The target was a glutaredoxin family protein from Teredinibacter.

Target sequence: MTASNQPFDHLTLYHSPTCGYCMRVYRALDTMQIKIGGANVASDYDARQLLRSQGGKTQVPALRIEHGNGKVQWMYESLDIINYLKTFKKSIAQ

Starting nanobody sequence: DVQLVESGGGLVQPGGSLRLSCAASESILSIFALAWYRQGPGEQRELVAVIFTDGDTDYADSVKGRFTISRDNAKNMVYLLMSNLRPEDTAVYYCNRDDSKPWGQGTQVTVSS

The predicted pose of the binder on its target:
Amino acid sequence: MTASNQPFDHLTLYHSPTCGYCMRVYRALDTMQIKIGGANVASDYDARQLLRSQGGKTQVPALRIEHGNGKVQWMYESLDIINYLKTFKKSIAQ
Amino acid sequence: DVQLVESGGGLVQPGGSLRLSCAASESILSIFALAWYRQGPGEQRELVAVIFTDGDTDYADSVKGRFTISRDNAKNMVYLLMSNLRPEDTAVYYCNRDDSKPWGQGTQVTVSS
């Protein structure tokens, strides 16, 4: 683990290996050179249950955002997720 | 809910150009990314181009260098300028904010000699 991941530690992408929309998000992350945590809902039972119970939708991709006040936000839709990540990266680049 | 209406399609020869328009019923371009999709005969719908709220754009590899997405936030319009058109670009083109929202009628683009 390197210090380069710390600004994004509050973000977790819920995904599955056959999800084309998830691939869209990962391609965008690679382009932006952002590394965030991943939760594979096809192989990780706890991740799948958390998505269902806390996210309110079972679809992927889903971005789990842990805010500074401890509140958790769930964001769906690959383009919304990518738009958020772009905006957040810009905000921390100052 | 926001309505998105596509227009500007037509019949064009290979190598030609066409500009598609997407009119939004409300001011949404500062809030949501908008995208053009297309569906060719017997094919699944695919993302073609997206414009994000910060103005950045991204394109499918098949159209890079030939298509340009742009917007006019004051007019609630998103455009797709298509250049150097090929028969493979023949499709119904759709504008949408995300994949799960209802699709409009689309606008037909036919590239034929």

All structures and binding effects described here were computed, and none was measured.

With F52H/T53I/D99E introduced into the starting nanobody, its predicted affinity for the target fell sharply. In the binder's CDR2, F52 had packed against target I82, N83 and K86, while T53 had hydrogen-bonded to target N83. In CDR3, D99 had rested on target Y21 and formed a salt bridge with target R24. The variant could not be placed reliably, and no single mutation could be blamed. The starting nanobody remained the template, meaning the best design so far, on which further mutations were made.

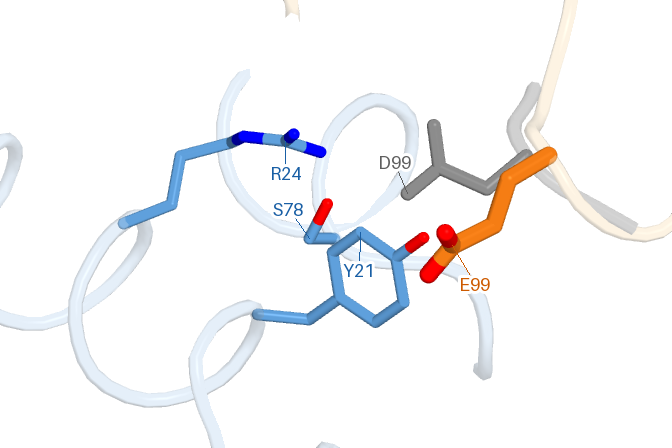
D99E overlaid on the template's pose near target Y21, R24 and S78, with the old side chain gray, the new one orange and target residues blue. In every panel, a dashed line is a polar contact in that particular model; a bond that most other predictions lack is treated as absent in the text.

Predicted binding with D54W/D56V worsened greatly. Both CDR2 aspartates had formed salt bridges, D54 with target K90 and D56 with target K86 and K90. No dependable pose emerged, but replacing carboxylates with hydrophobic groups plausibly left these lysines without charged partners.

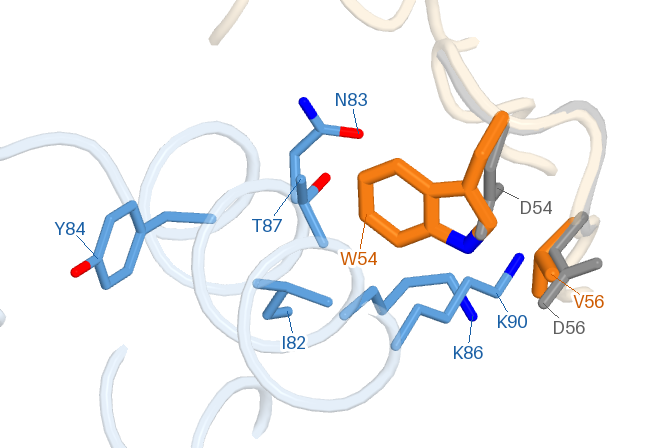
D54W/D56V overlaid on the template's pose near target K86, T87 and K90.

The CDR1 mutation F32L was predicted to destabilize binding. Binder F32 had only grazed target D80, and the leucine variant's placement was uncertain, so the contacts did not explain the loss.

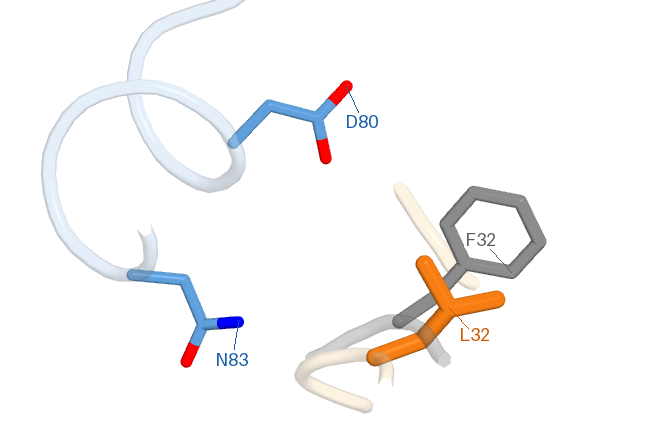
F32L beside target D80 and N83.

With V50I in place, the modelled binder engaged the target less well than the template did. V50, in CDR2, had packed against target L79. Isoleucine is also hydrophobic but one carbon larger, so space may have been limited, although there was no trustworthy pose to confirm this.

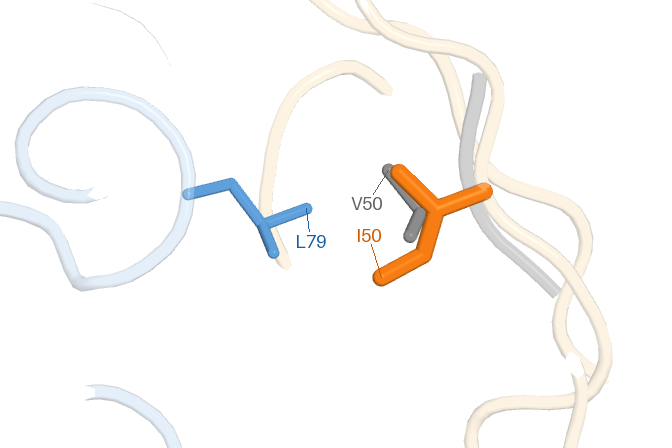
V50I beside target L79.

Once F52N/R97E/S100W was introduced, computed affinity dropped steeply. In the template, F52 had supplied aromatic packing, while in CDR3 R97 had formed a salt bridge with target D80 and S100 a hydrogen bond with target E77. The new contacts were unresolved. A glutamate facing target D80 would be expected to repel it, though the other mutations could also have contributed.

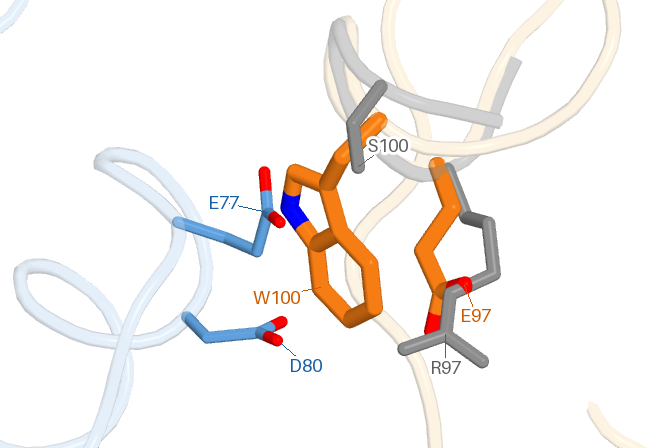
R97E/S100W overlaid on the template's pose near target E77 and D80.

Binding with D56L/S100Y was predicted to worsen. Leucine removed the binder charge that had paired with target K86 and K90, and tyrosine put a bulky ring where a small serine had bonded to target E77. Either could have mattered, and the complex was too uncertain to tell.

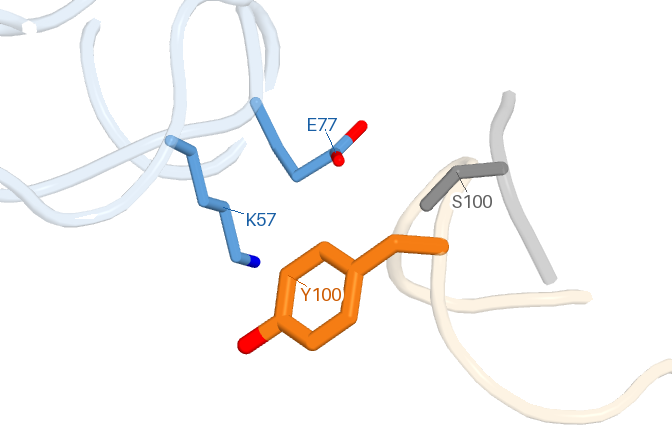
S100Y beside target K57 and E77.

For R97W, the computed verdict was a strong destabilization of binding. No reliable pose was found, but this mutation isolated the binder arginine that had paired with target D80. A bulky, neutral ring was apparently a poor substitute for a flexible, positive side chain beside that aspartate.

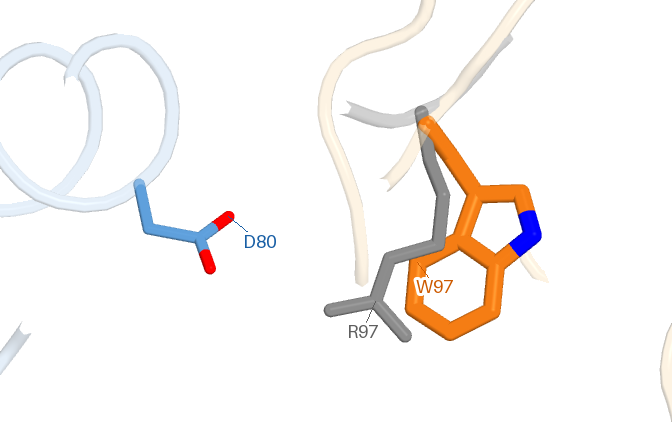
R97W overlaid on the template's pose near target D80.

With F52Y/T53S/K101Y in place, predicted engagement of the target was better than the template's. Binder Y52 kept the packing on target I82, N83 and K86. S53 preserved the backbone and side-chain hydrogen bonds to target N83, though it lost threonine's packing. In CDR3, K101 had lacked a steady partner, whereas Y101 hydrogen-bonded to target D80.

Elsewhere, binder I31 gained a backbone hydrogen bond to target N83, and framework L47 lost its contact with target R24. The added hydrogen bonds may have helped, but the gain could not be assigned to one mutation. This design became the template.

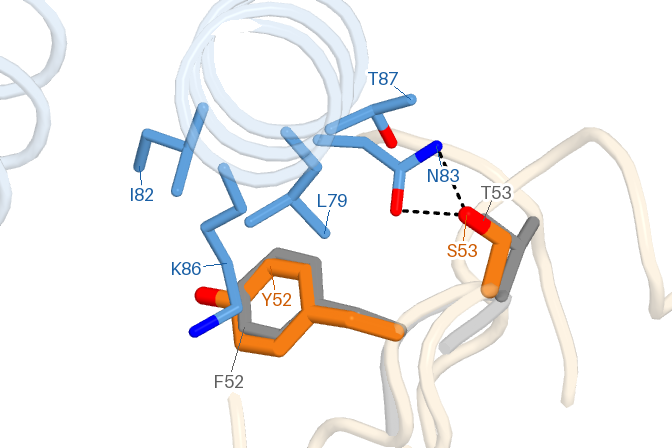
F52Y/T53S beside target I82, N83 and K86.

With D98N/S100T added, predicted affinity rose. Binder D98 had packed on target E77 and L79 and bonded to the backbone of target S78 and L79, but its negative charge lay close to that of E77. Neutral N98 still packed on target E77 and hydrogen-bonded to target D80. An amide can donate a hydrogen bond to a carboxylate without repelling it, which probably suited this acidic patch. Binder T100 kept the hydrogen bond to target E77 and added packing against it, so either mutation could have helped.

Other contacts shifted too. Binder L47 packed on target R24 and L79, and binder D99 gained a backbone hydrogen bond to target E77 while losing a hydrogen bond to target Y21. Binder D54 lost a salt bridge to target K86, and binder Y101 its bond to target D80. Both mutations were carried into the template.

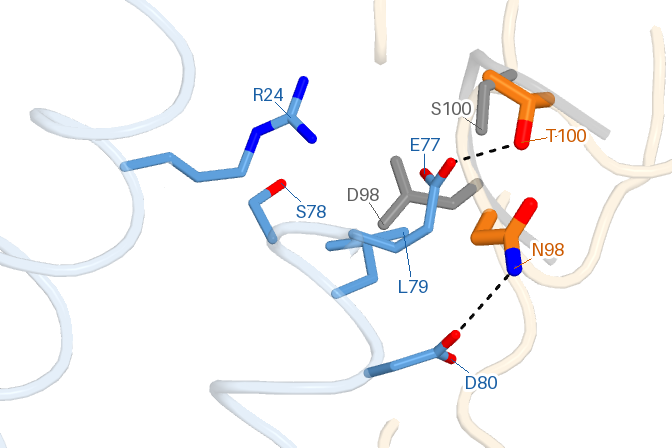
D98N/S100T beside target E77, S78, L79 and D80.

Modelled binding with Y52L weakened. Leucine touched the same target residues as tyrosine, I82, N83 and K86, and binder D54 even regained its salt bridge to K86. The list of partners therefore did not explain the decline. A broad, flat ring may simply have covered this stretch of helix better.

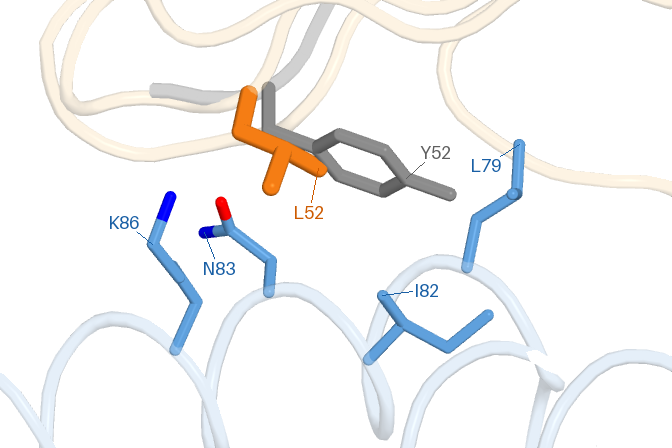
Y52L beside target L79, I82, N83 and K86.

R97K was predicted to be roughly neutral for binding, and the template kept its arginine. The salt bridge to target D80 gave way to only glancing contact with target L79 and D80. Since lysine was tolerated where tryptophan had not been, a flexible, positive side chain nearby may have mattered more than the close salt bridge itself.

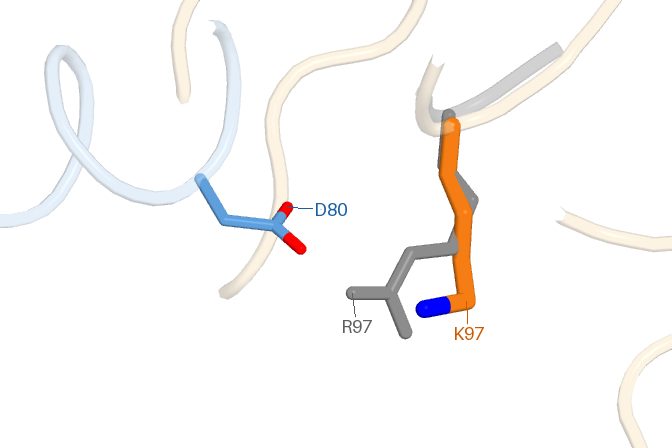
R97K beside target D80.

With I31F/Y52F/T100Y in place, the target was predicted to be engaged far less well than by the template. Binder F31 retained the backbone bond to target N83, and F52 kept the ring's contacts while also reaching target L79. Binder Y100, however, had no steady partner, giving up threonine's hydrogen bond and packing with target E77. Binder D99 also lost its backbone bond to E77, and binder D54 its packing on target K90. Disruption around E77 was a likely cause, though no mutation was tested alone.

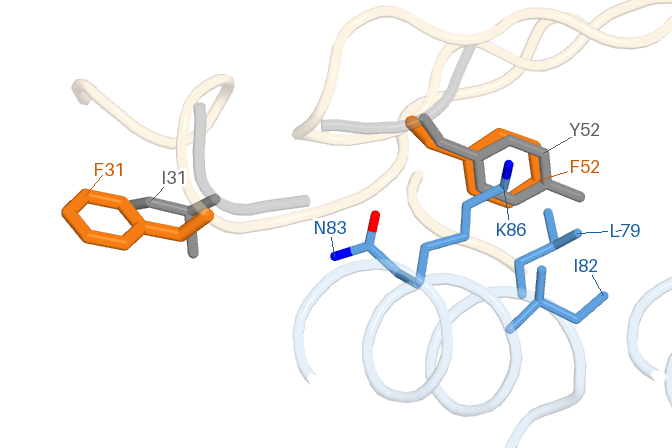
I31F/Y52F beside target L79, I82, N83 and K86.

After F32L/S53D was introduced, computed affinity fell a long way. Binder F32 had only brushed target N83, whereas S53 had hydrogen-bonded to it, and the variant had no well-defined placement. F32L had already been unfavorable on an earlier template. Exchanging a small hydroxyl for a carboxylate may have added to that cost.

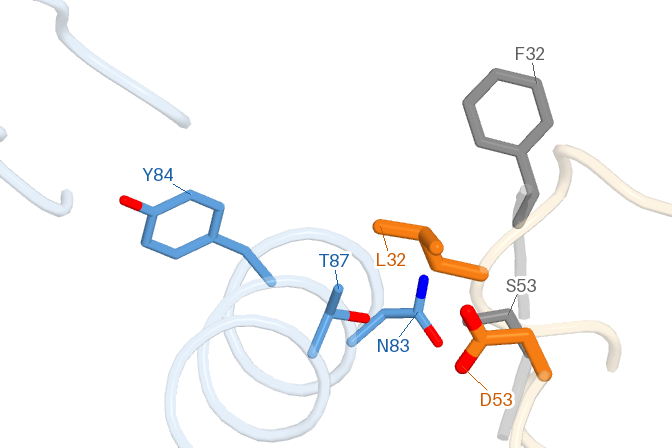
F32L/S53D overlaid on the template's pose near target N83, Y84 and T87.

Predicted binding with D54E improved. Binder D54 had packed against target K90 and formed a salt bridge with it. E54 instead lay against target K86, and binder D56 gained packing on the same lysine. Glutamate carries the same charge on a longer arm, which perhaps let the loop settle better around K86 despite the lost salt bridge. The mutation joined the template.

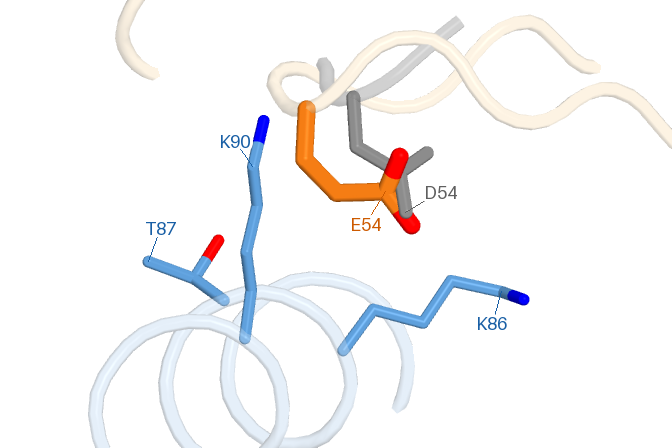
D54E beside target K86, T87 and K90.

The pair S53G/E54R was computed to be strongly destabilizing for binding. Glycine removed the hydroxyl that had bonded to target N83 and may have loosened the loop, while arginine brought a positive charge to a position beside target K86. Repulsion was a reasonable inference, but the variant yielded no credible pose.

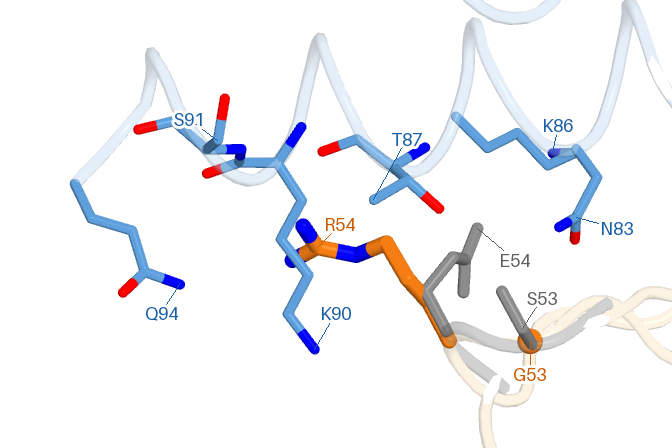
S53G/E54R overlaid on the template's pose near target N83, K86 and K90.

With D56E/R97L/N98D in place, modelled engagement was far poorer than the template's. Binder D56 had paired with target K86, while R97 and N98 had both bonded to target D80. The new contacts could not be established. Removing a positive charge and adding a negative one probably suited the target's acidic patch badly, although D56E could not be cleared of a role.

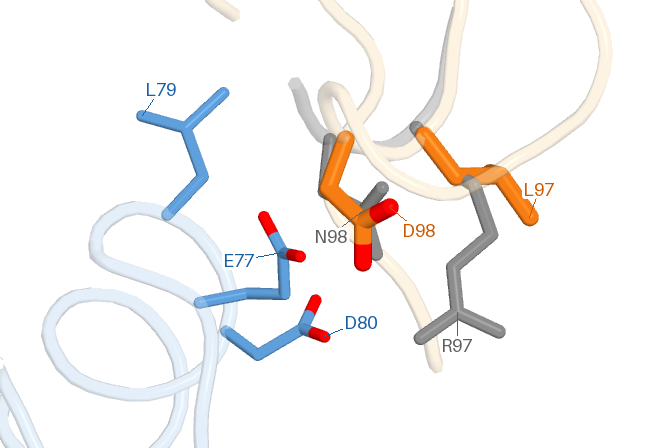
R97L/N98D overlaid on the template's pose near target E77, L79 and D80.

With Y52F/N98D introduced, predicted affinity fell markedly, and the nanobody adopted a different pose. Its ring at position 52 left target I82, N83 and K86 for target G20, Y21 and R24. Binder D98 had no lasting contact, whereas N98 had engaged target E77 and D80. Renewed charge repulsion may have displaced the binder, but the loss of the tyrosine hydroxyl was not tested separately.

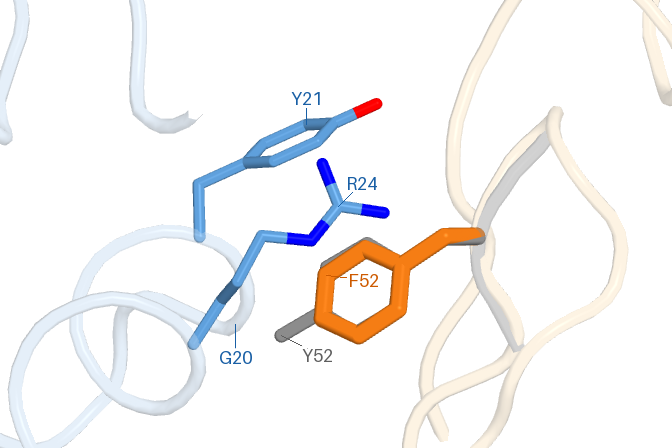
Y52F near target G20, Y21 and R24, with the template overlaid on the variant's pose.

The best design overall was the template carrying F52Y/T53S/D54E/D98N/S100T/K101Y. It was predicted to bind far better than the starting nanobody, and its interface was modelled with confidence.

Final nanobody sequence: DVQLVESGGGLVQPGGSLRLSCAASESILSIFALAWYRQGPGEQRELVAVIYSEGDTDYADSVKGRFTISRDNAKNMVYLLMSNLRPEDTAVYYCNRNDTYPWGQGTQVTVSS

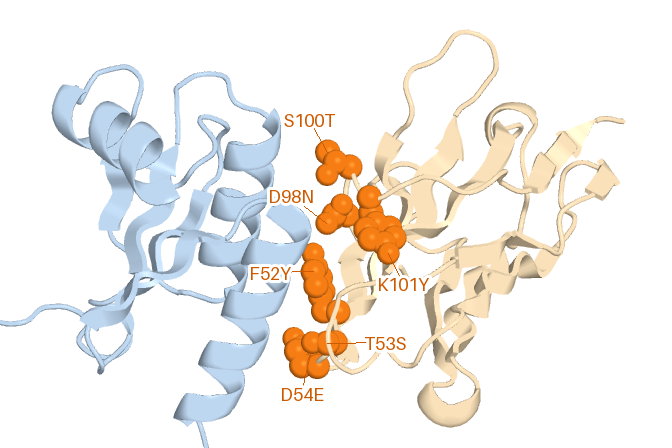
The final complex, with the target pale blue, the binder pale orange and side chains that differ from the start shown as orange spheres.

Taken together, the predictions favored a binder matched to two oppositely charged parts of the target. Along the target helix bearing I82, N83 and K86, they favored a CDR2 with an aromatic ring at 52, a small hydroxyl side chain at 53, and acids at 54 and 56, with glutamate preferred at 54. Against target E77 and D80, they favored a CDR3 with arginine or lysine at 97, a neutral amide at 98 and a small hydrogen-bonding residue such as threonine at 100. Binder V50 and L47 covered target L79, and binder D99 met target Y21 and R24.

The predictions disfavored leucine at binder positions 32 and 52, isoleucine at 50 and tryptophan at 97. Less certainly, because these changes came in combinations, they also argued against hydrophobic or positive replacements for the CDR2 acids, glycine or aspartate at 53, negative charge at 97 or 98, and large rings at 100.